The surface in question is a patch of strands and adjoining loops on the head-tail adaptor protein from Eubacteriales, and the binder covering it is a nanobody. Every structure and binding outcome here is predicted by computation, and none is measured.

Target sequence: MFYETKIEILQSPEDIPIKTIDADVQPYSGSVDFDYGLSLELSKRVFCDADTEISEELYCRIDTVYYKILDIKGWRDHMEIFLYECKRQVV

Starting nanobody: QVQLQESGGGLVQAGGSLRLSCAASGTDFRFFFMGWYRQAPGKEREFVATIDVFIDEIYADSVKGRFTISRDNAKNTVYLQMNSLKPEDTAVYYCAVFTASRSITAYWGQGTQVTVSS

Folding the sequences together gives this model.
């Protein structure tokens, strides 16, 4: 797995990034379903080294575009992060 | 302990407007979705609108263009401006807060009745 893209991890879009990681960013088509008919479409899947500081409540920025982390699948030495592309941008 | 208090429901004529409020307390809400759901008599509860504290407003198709969700972070309060109301909007409206973790049950308010007469 080649981690060729820099991704910034943020507590919120208004905060300074808590870290920058190397990752493999791929287009992804799928969704996360919440109760009572809310469904959010995913746009990216990210592969990176396992990192306990990255969780589903955080955001990331990739090439000036903000994403919300909606799901994470952990493996022994790496993880997959599933991203919702934010519709509005925040300065 | 998380507490949610809805207000602003009532009786209104079709075509009218109401503004719902939900005041939240008890934790840091920065990473929570805050939103509105509704349940009409004899129907299952359904999603209406949600807002991430920082960036997104998301609406059910049935309310797009008529309802606007907004959030006042200083007051930890979410609002639902409901315009062009229809009799089919009649329901109990519930405030809810939840996270992206699907394993966590949402926190719910007590609900506020909205009745739209023809």
């Amino acid at each position: 797995m080649f981690y060729e893209t820099k991704i910034e991890i943020l507590q919120s879009p208004e905060d300074i990034p808590i870290k920058t990681i190397d990752a493999d960013v791929q287009p992804y088509s799928g969704s996360v379903d919440f109760d009572y008919g809310l469904s959010l479409e995913l746009s990216k899947r990210v592969f990176c080294d396992a990192d306990t500081e990255i969780s589903e409540e955080l955001y990331c920025r990739i090439d000036t575009v903000y994403y919300k982390i909606l799901d994470i699948k952990g493996w022994r030495d790496h993880m997959e992060i599933f991203l919702y592309e934010c519709k509005r941008q925040v300065v | 302990q998380v507490q949610l208090q809805e207000s602003g429901g009532g009786l209104v004529q079709a075509g009218g407007s109401l503004r719902l409020s939900c005041a939240a307390s008890g934790t840091d809400f920065r990473f929570f979705f805050m939103g509105w759901y509704r349940q009409a008599p004899g129907k299952e509860r359904e999603f209406v609108a949600t807002i991430d504290v920082f960036i997104d407003e998301i609406y059910a198709d049935s309310v797009k263009g008529r309802f606007t969700i907004s959030r006042d972070n200083a007051k930890n309060t979410v609002y639902l401006q409901m315009n062009s109301l229809k009799p089919e909007d009649t329901a109990v409206y519930y405030c809810a807060v939840f996270t992206a973790s699907r394993s966590i049950t949402a926190y719910w308010g007590q609900g506020t009745q909205v009745t739209v007469s023809s």

Numbering runs sequentially along each chain, without an antibody scheme. Edited residues are the binder's, and the partners they touch are the target's. Each design modifies the incumbent, the best so far, beginning with the starting nanobody.

Q: In CDR2, Asp52 bonds to Tyr59 and Lys68, while Phe54 rests on Ser12, Pro13, Glu14 and Tyr59. Ala100 in CDR3 touches Leu70. Does the Asp52Glu, Phe54Leu, Ala100Gly design show enhanced predicted affinity over the incumbent?

A: Yes, enhanced, and it becomes the incumbent. Glu52 keeps the same bonds, and Gly100 makes little contact. Leu54 settles among Pro13, Tyr59, Tyr66, Cys86 and Val90, its backbone pairing with Lys87 and Arg88. The binder's Arg30 gains a salt bridge to Glu14. A snugger CDR2 may explain the improvement.

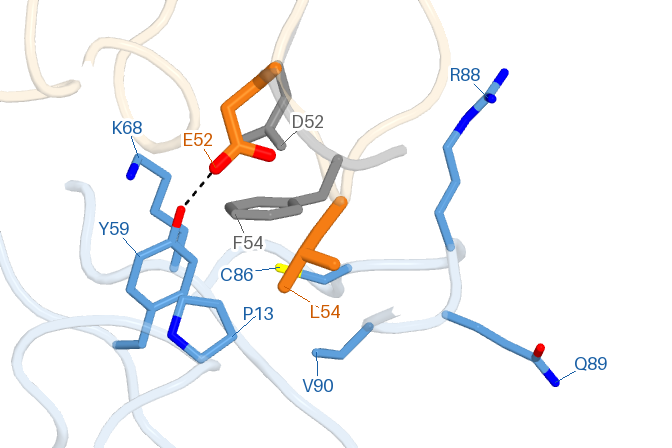
Phe54Leu and Asp52Glu near Pro13, Tyr59 and Lys68, with the old binder laid onto the new pose, old side chains gray, new ones orange and target residues blue. These views use one predicted model apiece and draw its polar contacts as dashes; the text goes by what most predictions agree on, which may be fewer bonds.

Q: Glu52 holds Tyr59 and Lys68, Arg102 in CDR3 forms a salt bridge with Asp71, and Ile104 has no regular partner. Would Glu52Ile, Arg102Tyr and Ile104Asn change predicted binding?

A: Yes, it binds more weakly. Ile52 touches Tyr84, Tyr102 touches Val32, and Asn104 stays free. The charge pairs at 52 and 102 disappear, as does that of the binder's Arg30, which may cost more in combination than the new contacts repay.

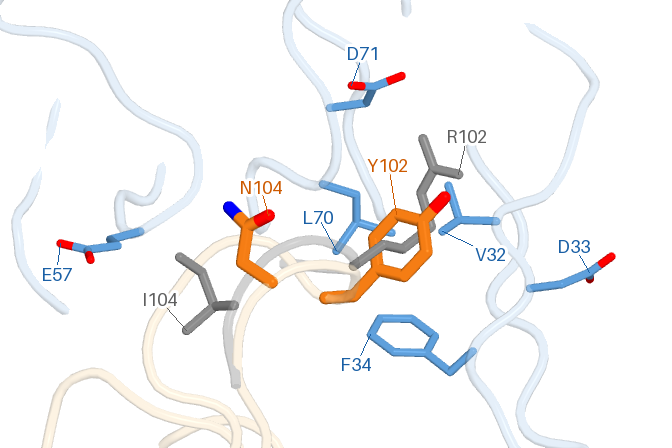
Arg102Tyr and Ile104Asn near Val32, Phe34 and Asp71.

Q: Thr99 in CDR3 lies against the target's Glu57, and Arg102 pairs with Asp71. Is the binder predicted to be worse after Thr99Arg and Arg102Tyr?

A: No, it binds about the same, so the incumbent stays. Arg99 forms a salt bridge with Glu57, and Tyr102 meets Phe34. One charge pair may simply replace another.

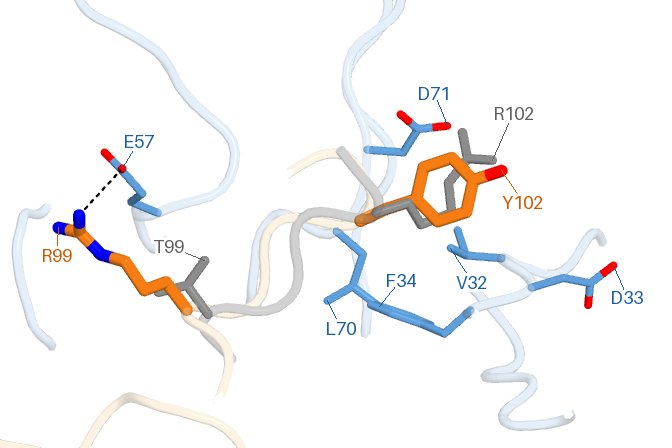
Arg102Tyr and Thr99Arg near Phe34, Glu57 and Asp71.

Q: The binder's Glu57, in CDR2, pairs with Arg88, while Ile104 is unengaged. Does the Glu57Trp, Ile104Val design show enhanced predicted affinity?

A: No, diminished. Trp57 leans on Arg88, and Val104 finds no partner. The binder's Glu52 and Asp56 also lose their salt bridges, suggesting that the bulky ring unsettles the loop.

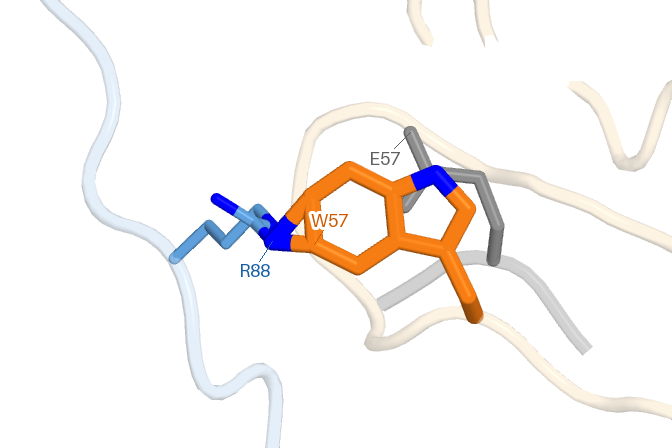
Glu57Trp beside Arg88.

Q: Phe33 in CDR1 covers Leu40, Lys68 and Leu70, Leu54 fills the hollow by Pro13 and Cys86, and Ile58 touches Leu40. Would Phe33Ala, Leu54Arg and Ile58Val change predicted binding?

A: Yes, it binds far more weakly. The complex cannot be placed reliably, leaving no contacts to interpret. Shrinking hydrophobic side chains while putting charge into a greasy hollow is a plausible cause.

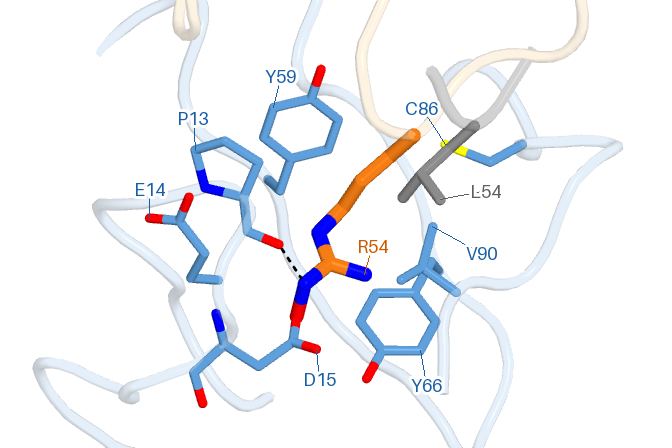
Leu54Arg near Pro13, Tyr59 and Cys86.

Q: Leu54 occupies that hollow, Thr99 touches the target's Glu57, and Gly100 grazes Phe34 and Leu70. Is the binder predicted to be worse after Leu54Lys, Thr99Glu and Gly100His?

A: Yes, much worse. Lys54 keeps the backbone pairing but loses Tyr66 and Val90, Glu99 sits near the like-charged Glu57, and His100 contributes little contact. Both charge burial and repulsion could be responsible.

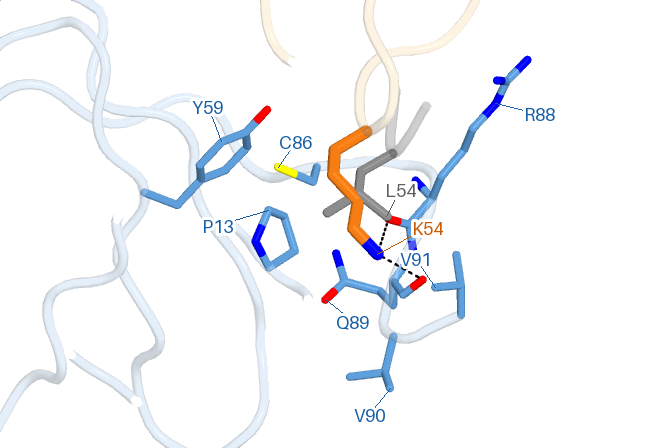
Leu54Lys near Pro13, Tyr59 and Cys86.

Q: Arg30 in CDR1 pairs with Glu14, Phe33 covers Leu40, Lys68 and Leu70, and Asp56 pairs with Arg88. Does the Arg30Thr, Phe33Glu, Asp56Glu design show enhanced predicted affinity?

A: No, greatly diminished. Thr30 disengages, Glu33 only brushes Leu38, and Glu56 rests on Lys87 without the Arg88 salt bridge. Losing hydrophobic cover together with charge pairs probably explains the drop.

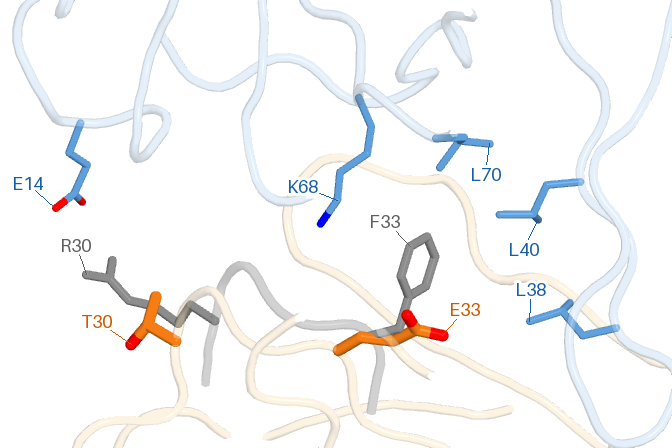
Phe33Glu and Arg30Thr near Glu14, Leu38 and Leu40.

Q: Glu52 bonds to Tyr59 and Lys68, and Leu54 sits by Pro13 and Cys86. Would Glu52Leu and Leu54Tyr change predicted binding?

A: Essentially no, and the incumbent stays. Leu52 lies along Lys68, while Tyr54 retains most of leucine's partners and hydrogen-bonds to Glu14. The bonds of Glu52 seem replaceable in this setting.

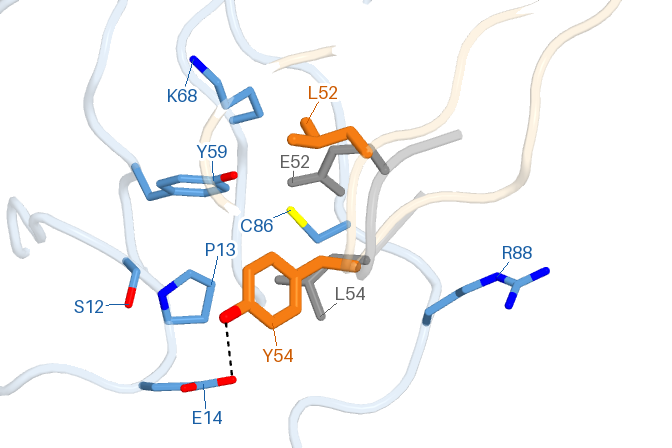
Leu54Tyr and Glu52Leu near Glu14, Tyr59 and Lys68.

Q: Ile55 touches Tyr84 and Cys86, while the binder's Asp56 and Glu57 both pair with Arg88. Is the binder predicted to be worse after Ile55Gly, Asp56Tyr and Glu57Pro?

A: No, it binds better and becomes the incumbent. Tyr56 spreads over Lys87, Arg88 and Val90, with Gly55 and Pro57 largely free. The binder's Phe33 now reaches Tyr84 and Cys86. Glycine and proline may reshape the loop so that packing outweighs the lost salt bridges.

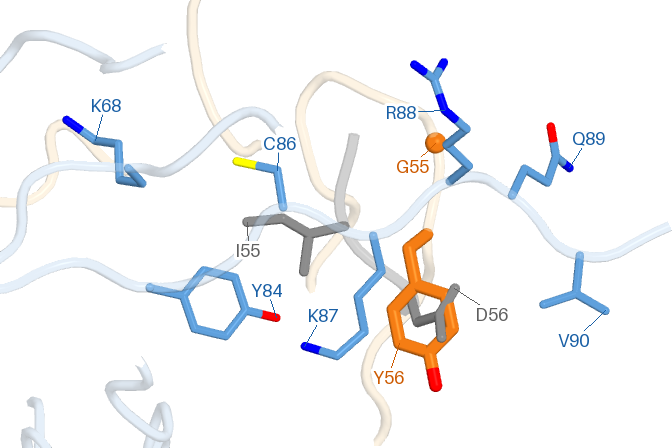
Asp56Tyr and Ile55Gly near Tyr84, Lys87 and Arg88.

Q: Phe31 in CDR1 touches Gln11, Ser12 and Tyr59. Leu54 now meets Pro13, Tyr66 and Arg88 and pairs backbones with Gln89, while Arg102 holds Val32 and Asp71. Does the Phe31Asp, Leu54Tyr, Arg102Gln design show enhanced predicted affinity?

A: No, diminished. Asp31 bonds to Ser12 but loses Gln11, Tyr54 bonds to Glu14 but loses Gln89, and Gln102 forfeits the salt bridge. Since Tyr54 was tolerated earlier, the other edits or the altered loop may be responsible.

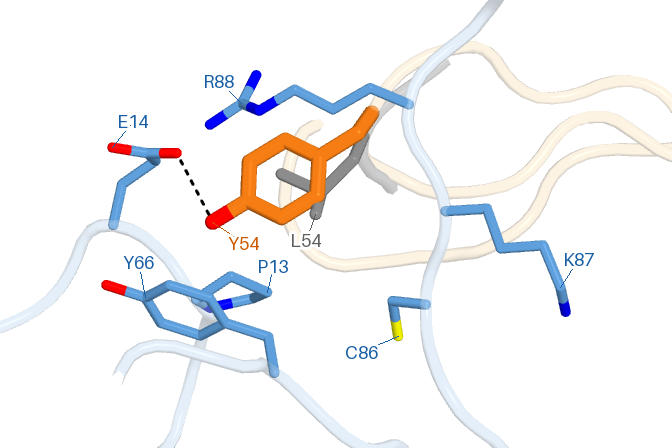
Leu54Tyr near Pro13, Glu14 and Tyr66.

Q: Phe33 lies on Lys68, Tyr84 and Cys86, and Val53 in CDR2 touches Pro13 and Tyr59. Would Phe33Leu and Val53Ile change predicted binding?

A: Yes, it binds more strongly and becomes the incumbent. Ile53 keeps valine's partners, and Leu33 contacts Phe34. The binder's Phe32 moves onto Leu40 and Lys68 as its Phe31 releases Gln11, Ser12 and Tyr59. This rearranged CDR1 may cover the hydrophobic strands better.

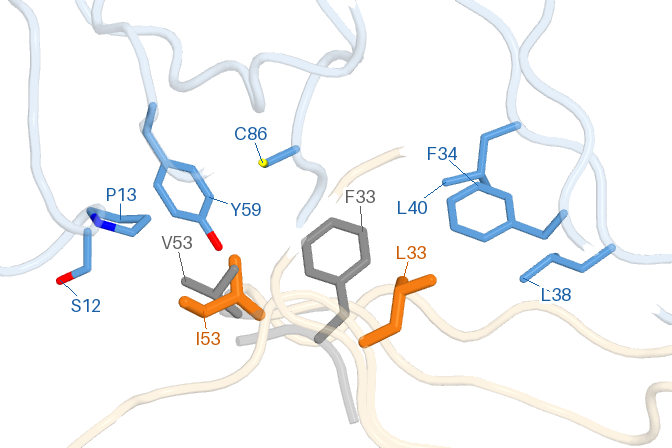
Phe33Leu and Val53Ile near Pro13, Phe34 and Tyr59.

Q: Ile58 grazes Leu38, Leu40 and Tyr84, and Arg102 now only skims Asp71. Ser101 in CDR3 hydrogen-bonds to the target's Glu56 and the Leu70 backbone. Is the binder predicted to be worse after Ile58Met, Ser101Ile and Arg102Asn?

A: Yes, it binds worse. Met58 reaches Leu38 and Leu40, Ile101 meets Val32, Phe34 and Leu70, and Asn102 does little. The added packing apparently cannot offset losing serine's bonds and the backbone pairing between the binder's Tyr56 and Lys87.

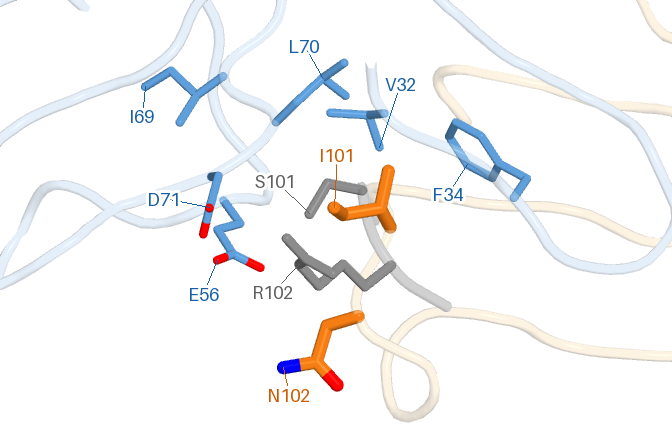
Ser101Ile and Arg102Asn near Phe34, Glu56 and Leu70.

Q: Leu33 touches Phe34, while Tyr56 lies over Lys87 and Arg88 and pairs backbones with Lys87. Does the Leu33Ile, Tyr56Glu design show enhanced predicted affinity?

A: No, greatly diminished. Ile33 leaves Phe34, and the binder's Phe32 loses Leu40 and Lys68. The new Glu56 keeps only the backbone bond, forming no salt bridge despite its basic neighbors. Lost packing in both loops is the likely cause.

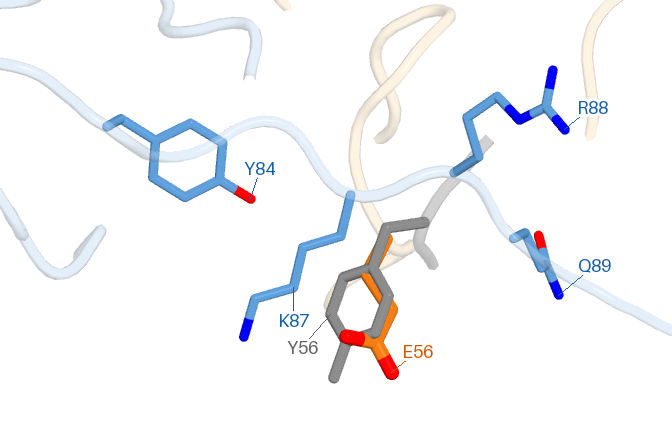
Tyr56Glu near Lys87 and Arg88.

Q: Tyr56 covers Lys87 and Arg88, and Pro57 now touches Gln89. Would Tyr56Phe and Pro57Gln change predicted binding?

A: Essentially no, so the incumbent stays. Phe56 keeps its hold on Lys87, and Gln57 hydrogen-bonds to Gln89. Neither the hydroxyl nor the proline seems essential.

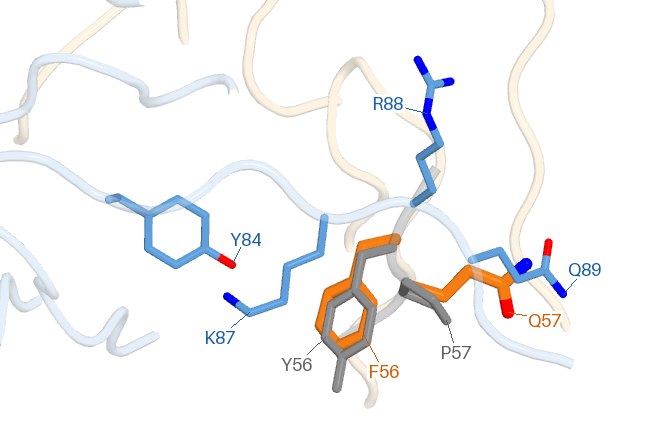
Tyr56Phe and Pro57Gln near Lys87 and Gln89.

Q: Tyr56 rests on Lys87 and Arg88, and Ser101 bonds to the target's Glu56 and Leu70. Is the binder predicted to be worse after Tyr56Lys and Ser101Arg?

A: No, it binds about the same, and the incumbent stays. Lys56 lies against Lys87 despite their like charges. Arg101 touches Val32 and Phe34 and pairs with Asp71, while the binder's Arg102 pairs with Glu56. These salt bridges may offset a cost in CDR2.

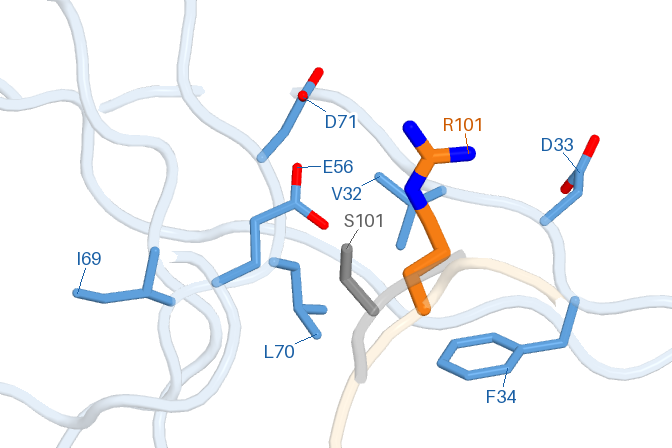
Ser101Arg near Val32, Phe34 and Asp71.

Q: Glu52 now bonds to Tyr84 and the Lys87 backbone and touches Cys86. Gly55 skims Lys87 through Gln89, and Tyr56 covers Lys87 and Arg88. Does the Glu52Leu, Gly55Ile, Tyr56Gly design show enhanced predicted affinity?

A: No, greatly diminished. The binder shifts, with Leu52 on Lys68, Ile55 on Lys68 and Tyr84, and Gly56 scarcely reaching Gln89. Leu52 and Ile55 were each tolerated before, so the likely problem is losing this loop's whole grip on Lys87.

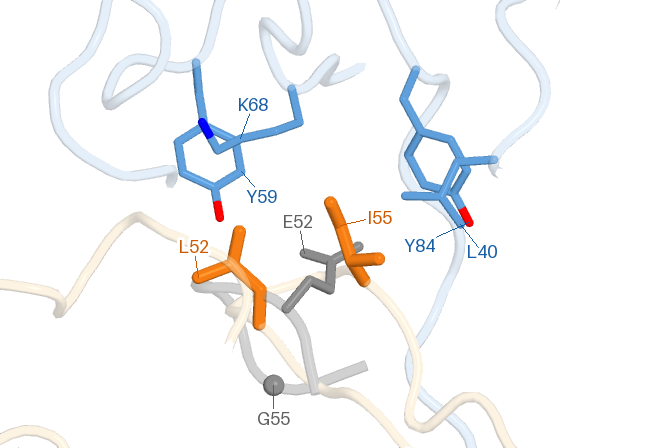
Glu52Leu and Gly55Ile near Lys68 and Tyr84, with the old binder laid onto the new pose.

Q: Gly55 skims the Lys87 loop, Ser101 bonds to the target's Glu56 and Leu70, and Ser103 is free. Would Gly55Pro, Ser101Gly and Ser103His change predicted binding?

A: Yes, it binds far more weakly. Gly101 and His103 bond to Glu56, and His103 also to Asp71, but Pro55 has no partner. The binder's Glu52 loses its packing against Tyr84, and its Tyr56 loses the Lys87 backbone bond. Proline may impose an unsuitable turn on CDR2.

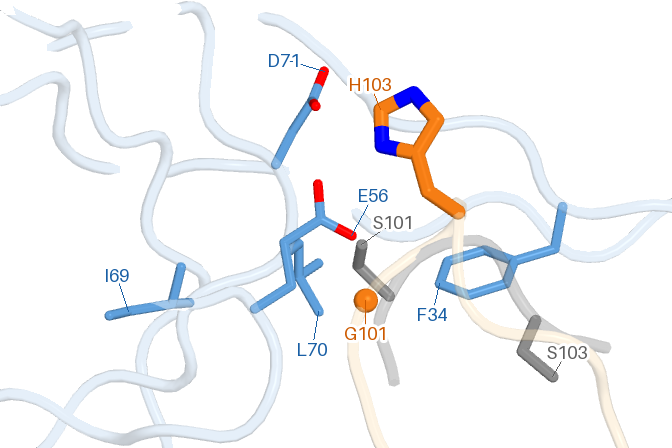
Ser101Gly and Ser103His near Glu56, Leu70 and Asp71.

The best design overall carries Phe33Leu, Asp52Glu, Val53Ile, Phe54Leu, Ile55Gly, Asp56Tyr, Glu57Pro and Ala100Gly. It is predicted to bind far better than the start, with a confidently modelled interface.

Final nanobody: QVQLQESGGGLVQAGGSLRLSCAASGTDFRFFLMGWYRQAPGKEREFVATIEILGYPIYADSVKGRFTISRDNAKNTVYLQMNSLKPEDTAVYYCAVFTGSRSITAYWGQGTQVTVSS

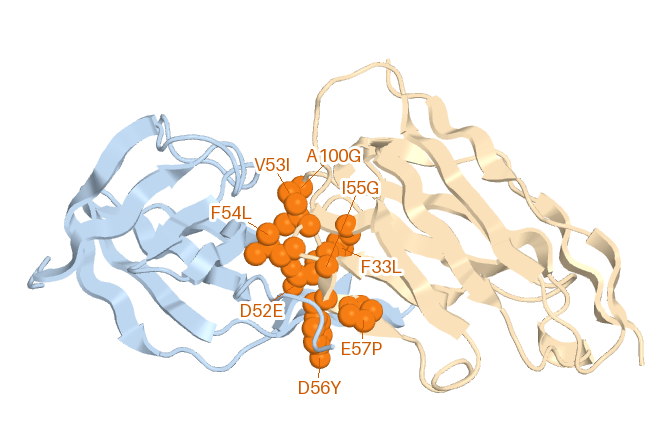
The whole final complex, with the target pale blue, the binder pale orange and side chains that differ from the start as orange spheres.

The predictions favor hydrophobic cover edged with hydrogen bonds, although edits came in groups and individual roles remain inferences. The binder's Phe32 covers Leu40, Lys68, Leu70 and Tyr84, and its Leu33 meets Phe34. Its Ile53 and Leu54 fill the region around Pro13, Tyr59, Tyr66 and Cys86. Framework residues Tyr37, Arg45, Phe47 and Trp108 hold the target's Tyr36.

In the final CDR2, the predictions favor Glu52 bonding to Tyr84 and Lys87, a flexible Gly55, and an aromatic residue at 56 against Lys87. At the edges, the binder's Arg30 pairs with Glu14, while position 101 suits serine or arginine, which can bond to the acidic patch of Glu56 and Asp71.

The predictions disfavor designs with a positive charge at binder position 54, alanine, glutamate or isoleucine at 33, proline at 55, glutamate or glycine at 56, or an acid at 99 facing the target's Glu57. New contacts elsewhere seldom appear to make up for disturbing the way CDR1 and CDR2 sit.